Side-chain changes in a nanobody designed against the toxin RelE

The target is RelE, a bacterial addiction module toxin: MPCTVTIDPNKYIQRFFGKHSQLEADIRHNIQHTLPEIIEHRPHKIKPAYHLKRGNRTILEYKIVVGSHNFRAAYTQDGEQVELFYITSTTIKREFVKELAGTTLVD

The starting binder is a 117-residue nanobody: QLQLVESGGGLVQAGGSMRLSCAASGFTGDYETGWHRQAPGKQRELVAKILEGLALYDDSVKGRFTISRDNTKNTVYLQMNSLKVEDTAVYYCAAEIFDDAGERTYWGQGTQVTVSS

Modelled complex:
Amino acid sequence: MPCTVTIDPNKYIQRFFGKHSQLEADIRHNIQHTLPEIIEHRPHKIKPAYHLKRGNRTILEYKIVVGSHNFRAAYTQDGEQVELFYITSTTIKREFVKELAGTTLVD
Amino acid sequence: QLQLVESGGGLVQAGGSMRLSCAASGFTGDYETGWHRQAPGKQRELVAKILEGLALYDDSVKGRFTISRDNTKNTVYLQMNSLKVEDTAVYYCAAEIFDDAGERTYWGQGTQVTVSS
């Protein structure tokens, strides 16, 4: 079952893409094509961002790789609807979760 | 004293059904639970996992297996329908907790499922 991925246009996403504008098209392409593939066919790769929640849903983490660049993203899933709402260059999971926990995006 | 106890395995004819249960105790907070299986001579592989009502399945079991969780009993279930001989394996319940020390996975003892033709 293919999922539908949306990217929430919040201030954190806008700042991230503003800072990484040269990679934006590649990052958006990865999110729209690689993430649905992982969700559908490689569930062992799907991991929570520890105990963090958004809208009473478990926040999931996704590692974005485009060329030599690595990023980590946060998303939620409701059935076939996936909302990606945070991206950062912080790739160490413990630091990513701590950073995300300090935003206004989490419960 | 974190503990996972599987039950429900046994012998079943191909095309039959079986339900596995996994009772969890000593786990506080949120944790991921799921089922893995290991056939003789093979690596242990994910079958299904459940995250706050989001159920995820390996392609080999989609449409045949259903994972569910009863939070009032701290029990996760695997309903297996249309069983095939290739589903024969030891099935393990797993729980994954995330804390300041990192990720930790806890395993049950396993329960044998044998599907005869």
């Amino acid at each position: 079952m293919p999922c539908t991925v949306t990217i929430d246009p919040n201030k954190y996403i806008q700042r991230f893409f503003g800072k990484h504008s040269q990679l934006e098209a590649d990052i958006r392409h990865n999110i729209q094509h690689t993430l649905p593939e992982i969700i559908e066919h490689r569930p062992h790769k799907i991991k929570p961002a520890y105990h963090l929640k958004r809208g009473n849903r478990t926040i999931l983490e996704y590692k974005i790789v485009v060329g030599s660049h690595n990023f980590r993203a946060a998303y939620t899933q409701d059935g076939e609807q996936v909302e990606l709402f945070y991206i950062t260059s912080t790739t160490i999971k413990r630091e990513f979760v701590k950073e995300l926990a300090g935003t206004t995006l989490v419960d | 004293q974190l503990q996972l106890v599987e039950s429900g395995g046994g012998l079943v004819q191909a095309g039959g059904s079986m339900r596995l249960s996994c009772a969890a105790s000593g786990f506080t907070g949120d944790y991921e639970t799921g089922w893995h299986r290991q056939a003789p001579g093979k690596q242990r592989e994910l079958v299904a996992k459940i995250l706050e009502g989001l159920a995820l399945y390996d392609d080999s079991v989609k449409g045949r297996f259903t994972i569910s969780r009863d939070n009032t009993k701290n029990t996760v279930y695997l309903q297996m329908n249309s069983l095939k001989v290739e589903d024969t394996a030891v099935y393990y319940c797993a729980a994954e907790i995330f804390d300041d020390a990192g990720e930790r996975t806890y395993w049950g003892q396993g329960t044998q499922v044998t599907v005869s033709s």

Numbering is sequential along each chain, with no antibody scheme. The site on RelE includes helical residues around Pro43, loop residues from Ile46 to Thr58, strand residues Leu60 and Gln77, and Lys93 and Arg94 in another helix. The nanobody meets this mix of nonpolar and charged surface with its three CDR loops and part of its framework. All structures and binding effects here are computed predictions, not measurements.

Trial 1 puts tryptophan in place of Glu52 in CDR2. Versus the running best, here the starting design, the variant is predicted to be a much weaker binder. The glutamate forms a salt bridge with the target's Lys53, while the tryptophan variant has no reliable bound structure. Either the lost charge or the added bulk could be responsible.

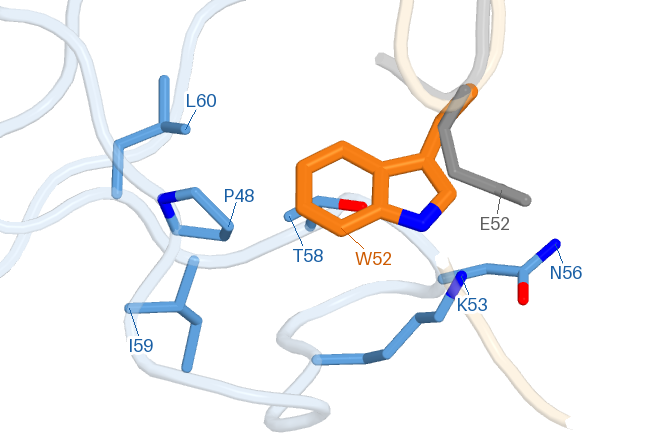
Tryptophan (orange) in place of Glu52 (gray), overlaid on the earlier pose, with target residues including Lys53, Thr58 and Leu60 in blue. In every panel, a dashed line is a polar contact in that particular model; the text counts only contacts that most of the models share.

Trial 2 puts tyrosine in place of Phe98 in CDR3. Swapped into the running best, it boosts predicted binding and is carried forward. Both rings rest against the target's Pro48 and Tyr50. The hydroxyl may suit a partly exposed position, but the contacts do not explain the gain.

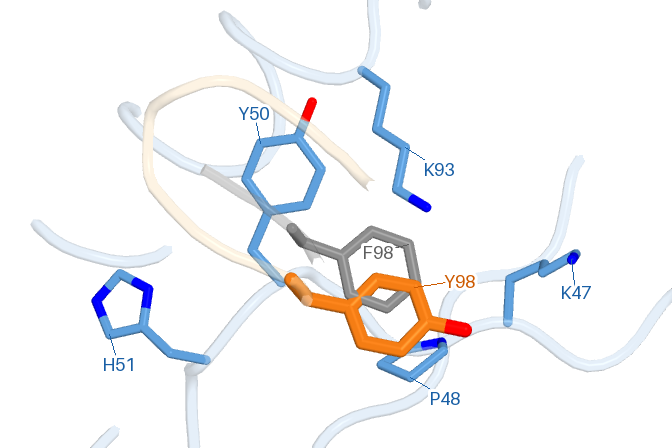
Tyrosine in place of Phe98, with the target's Lys47, Pro48 and Tyr50.

Trial 3 tests phenylalanine in place of Leu56 in CDR2. The computed verdict on binding is much worse. Leucine sits against the target's Pro43 and Ile46, and with phenylalanine the binder cannot be placed with confidence. Both side chains are hydrophobic, so the larger, rigid ring is probably the wrong shape.

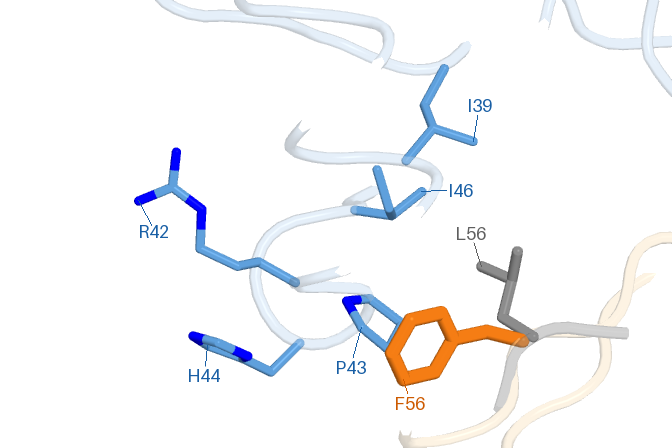
Phenylalanine in place of Leu56, overlaid on the earlier pose, with the target's Pro43, His44 and Ile46.

Trial 4 has phenylalanine in place of Asp58 in CDR2. Of the two designs, the running best is the better predicted binder. Either side chain only grazes the target's Pro43, so the mutation may leave a greasy ring exposed where a charge is comfortable in water.

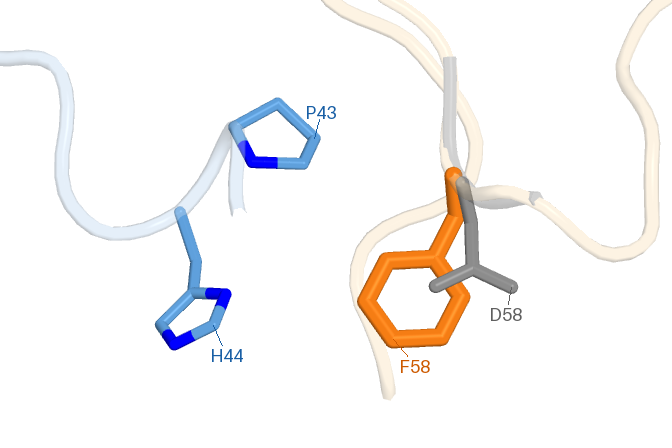
Phenylalanine in place of Asp58, with the target's Pro43 and His44.

Trial 5 puts tyrosine in place of Leu54 in CDR2. Against the running best, this variant is expected to bind far more weakly. Leucine lies against the target's Gln77, whereas tyrosine yields no dependable complex. There may be too little room beside the strand for a long aromatic side chain.

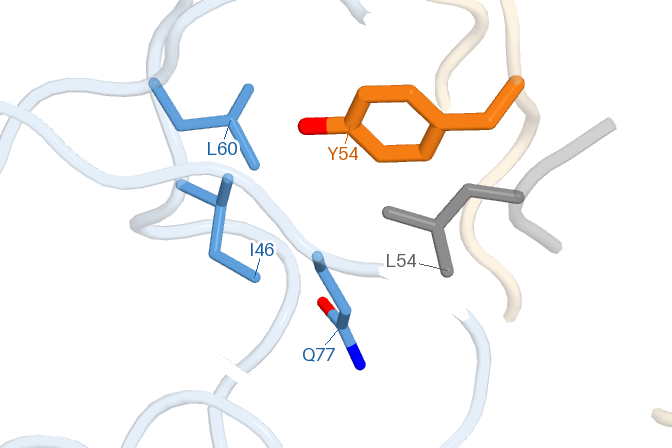
Tyrosine in place of Leu54, with the target's Ile46, Leu60 and Gln77.

Trial 6 tries glycine in place of Asp58. Introduced into the running best, it impairs modelled binding. The position stays at the fringe of the target's Pro43, and the binder's Leu51 gains contact with the target's Pro48, so the contacts do not account for the loss. Since phenylalanine also loses here, aspartate may help through the binder's own conformation or solvation.

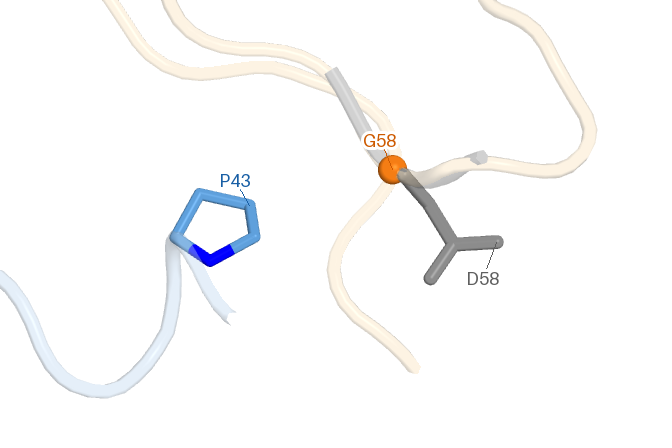
Glycine in place of Asp58, with the target's Pro43.

Trial 7 puts valine in place of Tyr98. The verdict is that predicted binding worsens. Valine keeps contact with the target's Tyr50 but loses Pro48, and the binder's Ala101 loses a backbone hydrogen bond to the target's Arg94. Phenylalanine and tyrosine both span Pro48 and Tyr50, which suggests that the reach of a ring matters.

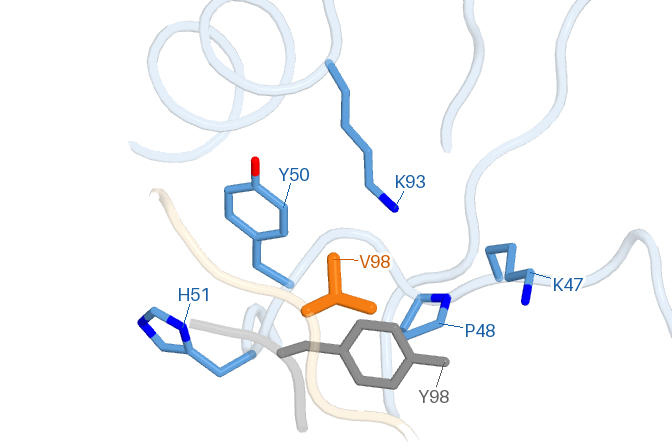
Valine in place of Tyr98, with the target's Lys47, Pro48 and Tyr50.

Trial 8 tests valine in place of Leu56. Between this variant and the running best, the prediction favors the running best by a wide margin. Leucine's packing against the target's Pro43 and Ile46 gives way to an uncertain binding arrangement. With both a smaller and a larger hydrophobe faring badly, this patch seems to need a close match in length and shape.

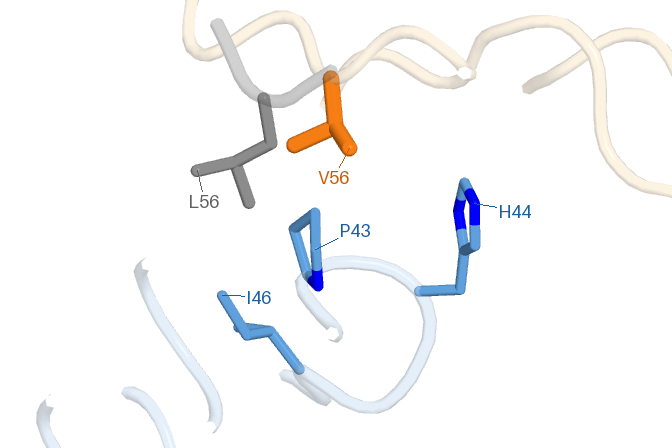
Valine in place of Leu56, with the target's Pro43, His44 and Ile46.

Trial 9 again puts tryptophan in place of Glu52, now alongside Tyr98. Versus the running best, it is predicted to be far weaker. In this background the glutamate pairs with the target's Lys53 and also hydrogen bonds to the backbone and side chain of its Thr58. Tryptophan again gives no trustworthy pose, perhaps because the indole cannot fit against this loop.

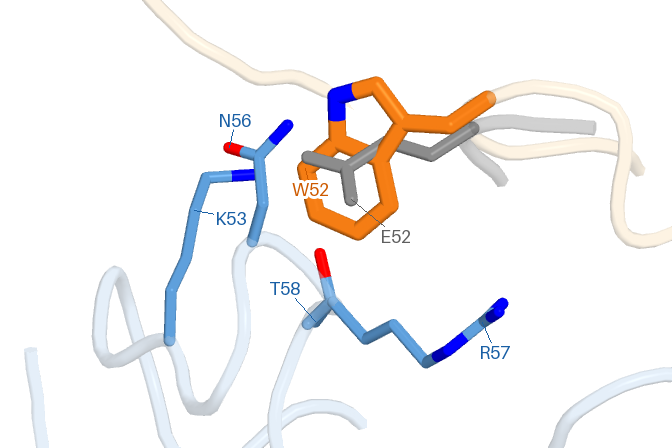
Tryptophan in place of Glu52, overlaid on the earlier pose, with the target's Lys53, Asn56, Arg57 and Thr58.

Trial 10 has isoleucine in place of Asp100 in CDR3. The swap leaves computed binding about the same, and the running best stays. Aspartate's backbone hydrogen bond to the target's Arg94 is replaced by glancing contact with its Tyr50 and His51. Neither that bond nor the negative charge appears essential.

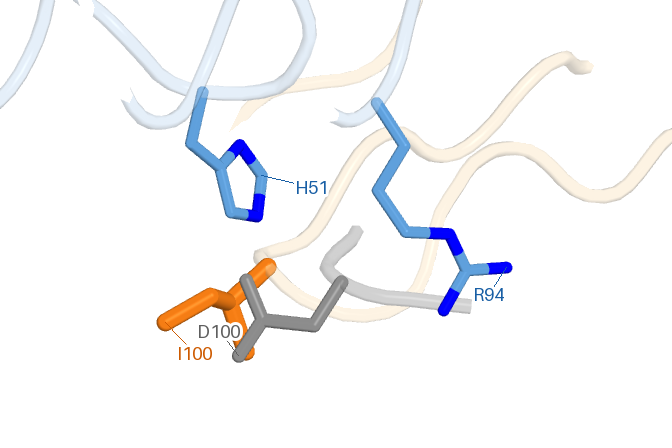
Isoleucine in place of Asp100, with the target's His51 and Arg94.

Trial 11 puts isoleucine in place of Glu52. The predicted binding verdict is steady, so glutamate remains. Isoleucine packs against the target's Lys53, giving up the salt bridge and the hydrogen bonds to Thr58, and the binder's Lys49 loses its bond to the target's Pro43 backbone. Nonpolar contact with the lysine's hydrocarbon stem may compensate. If so, tryptophan's trouble is more likely its bulk than its lack of charge.

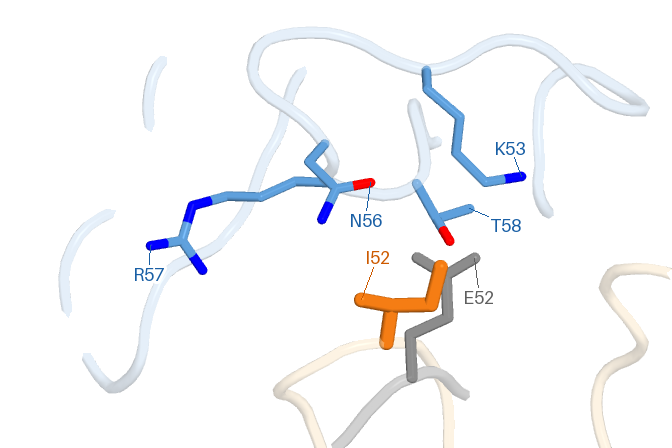
Isoleucine in place of Glu52, with the target's Lys53, Asn56, Arg57 and Thr58.

Trial 12 tries aspartate in place of Glu96 in CDR3. Of the two, the running best is by far the better modelled binder. Glutamate forms a salt bridge with the target's Lys47, and the aspartate variant has no well-defined place on the target. The charge is unchanged, so being one methylene shorter may put the lysine out of reach or disturb the base of CDR3.

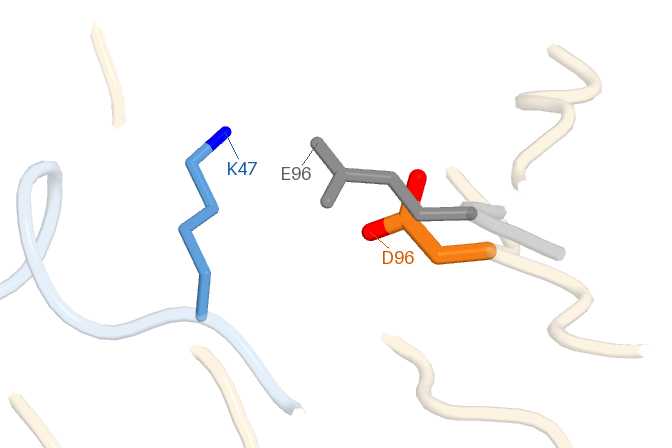
Aspartate in place of Glu96, with the target's Lys47.

Trial 13 puts arginine in place of Glu103 in CDR3. Compared with the running best, the variant is expected to be a much weaker binder. Glutamate pairs with the target's Lys93, while arginine leaves the bound structure unresolved. Repulsion between a positive side chain and the nearby target lysines is a plausible cause.

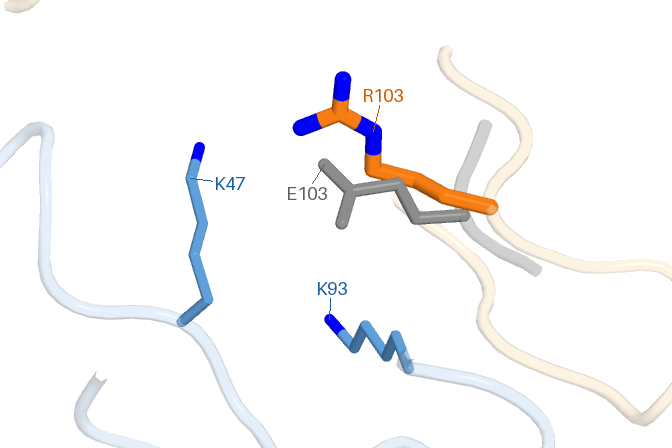
Arginine in place of Glu103, with the target's Lys47 and Lys93.

Trial 14 tests glutamate in place of Asp100. Swapped into the running best, it strengthens predicted binding and is kept along with Tyr98. Glutamate lies against the target's Tyr50, and the binder's Tyr98 gains contact with the target's Lys47. Binder residues 100 and 101 lose their backbone hydrogen bonds to the target's Arg94. The longer side chain seems to provide packing that neither aspartate nor isoleucine achieves.

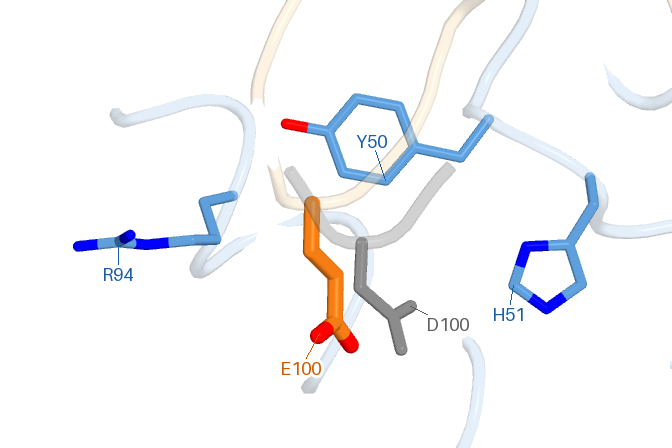
Glutamate in place of Asp100, with the target's Tyr50, His51 and Arg94.

Trial 15 has isoleucine in place of Leu54. On computed binding, the verdict is worse. Both isomers touch the target's Gln77, but the salt bridge from the binder's Glu96 to the target's Lys47 disappears. Taken with the tyrosine result, this suggests that shape at position 54 affects how the wider interface settles.

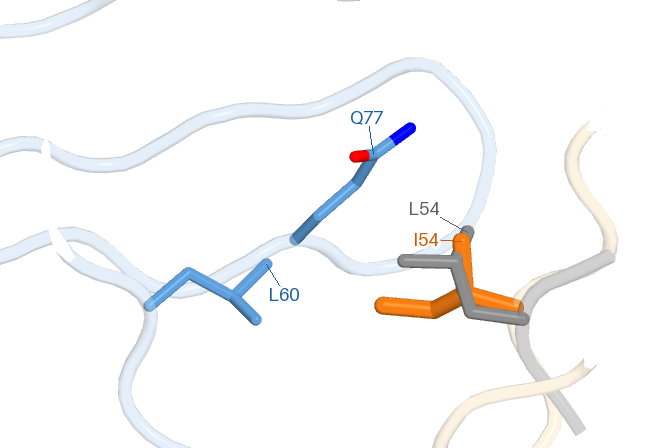
Isoleucine in place of Leu54, with the target's Leu60 and Gln77.

Trial 16 puts phenylalanine in place of Glu32 in CDR1. Of the two designs, the variant is the far better predicted binder, and it becomes the running best. Glutamate only brushes the target's Ile46 and Pro48, whereas the ring packs against both and reaches Leu60. Covering this nonpolar patch, and removing a charge from beside it, probably explains the gain. It comes even though the binder's Glu96 loses its salt bridge to the target's Lys47, so that pair is not needed in every background.

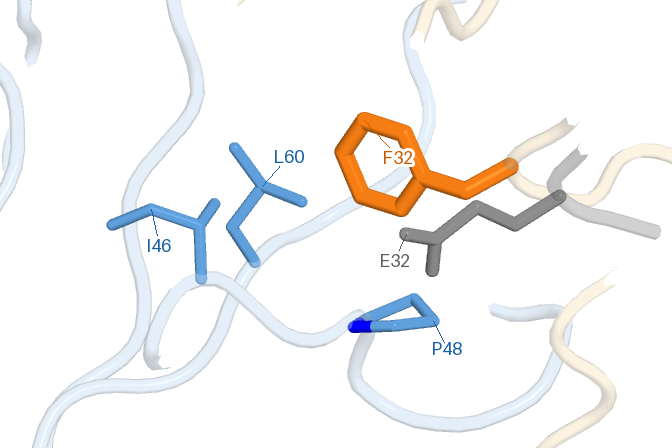
Phenylalanine in place of Glu32, with the target's Ile46, Pro48 and Leu60.

Trial 17 tries tryptophan in place of Asp30 in CDR1. Versus the running best, the variant is predicted to bind more weakly. A salt bridge to the target's Lys53 is traded for packing against its Thr58. The binder's Phe32 also loses the target's Ile46 and Leu60, and Glu52 loses its bond to the Thr58 backbone. The indole may be displacing its neighbors, at a cost that a new backbone hydrogen bond from the binder's Glu100 to the target's Arg94 does not repay.

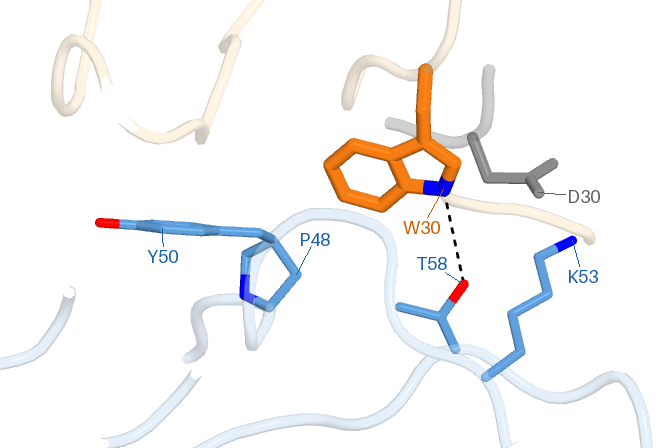
Tryptophan in place of Asp30, with the target's Pro48, Tyr50, Lys53 and Thr58.

Trial 18 puts serine in place of Leu51 in CDR2. Made in the running best, this mutation impairs modelled binding. Leucine rests on the target's Thr58, which serine hardly reaches, and the binder's Glu52 loses its hydrogen bonds to that threonine. Leucine probably supplies packing while helping to position its neighbor.

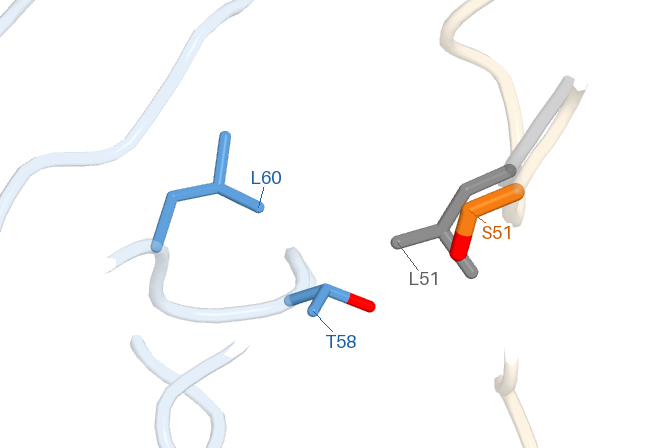
Serine in place of Leu51, with the target's Thr58 and Leu60.

Trial 19 tests aspartate in place of Glu103. The verdict is that predicted binding holds about steady, and glutamate stays. In the running best, Glu103 now pairs with the target's Lys47 instead of Lys93, and aspartate makes the same salt bridge. Set beside the arginine result, this suggests that charge matters more than length here.

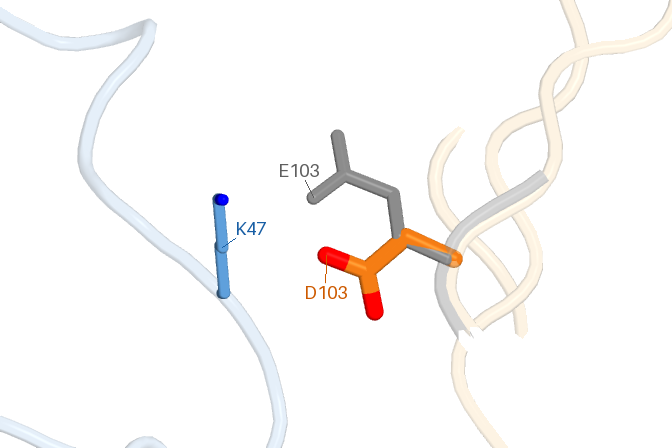
Aspartate in place of Glu103, with the target's Lys47.

The best design overall comes from trial 16, with phenylalanine in place of Glu32, tyrosine in place of Phe98 and glutamate in place of Asp100. It is predicted to bind far better than the starting design, and its interface is modelled with confidence.

Its sequence is: QLQLVESGGGLVQAGGSMRLSCAASGFTGDYFTGWHRQAPGKQRELVAKILEGLALYDDSVKGRFTISRDNTKNTVYLQMNSLKVEDTAVYYCAAEIYDEAGERTYWGQGTQVTVSS

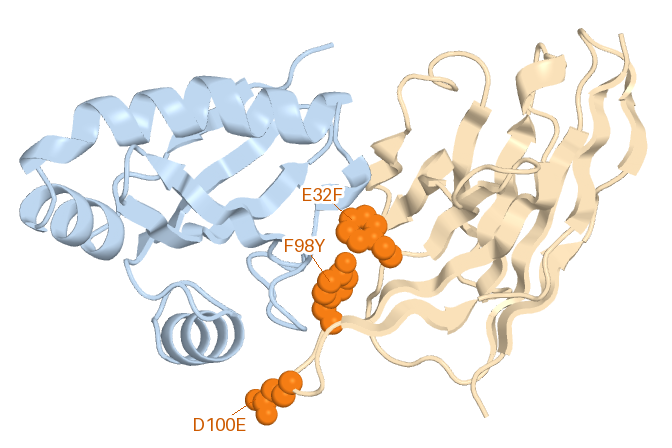
The whole final complex, with the target pale blue, the binder pale orange and the side chains that differ from the start as orange spheres.

For this target, the predictions favor closely fitted nonpolar side chains over its Pro43, Ile46, Pro48 and Leu60. On the binder, that means phenylalanine at 32 and leucine at 56, with leucines at 51 and 54 against the target's Thr58 and Gln77. In CDR3 they favor tyrosine at 98 against the target's Lys47 and Pro48, and a glutamate at 100 long enough to lie against its Tyr50. The binder's Leu46, Lys49, Asp59 and Lys62 add packing and polar contacts along the target's Glu40 to Ile46 stretch, though no trial tests them.

Around that core, the predictions favor acidic residues facing the target's lysines. The binder's Asp30 and Glu52 meet Lys53, although isoleucine does about as well at 52, and either acid at 103 can meet Lys47. They also favor keeping the binder's Glu96 and Asp58, for reasons the final contacts do not show. The changes to avoid are tryptophan at 30 or 52, aromatic or beta-branched replacements for the leucines at 54 and 56, smaller side chains at 51, 96 or 98, and a positive charge at 103.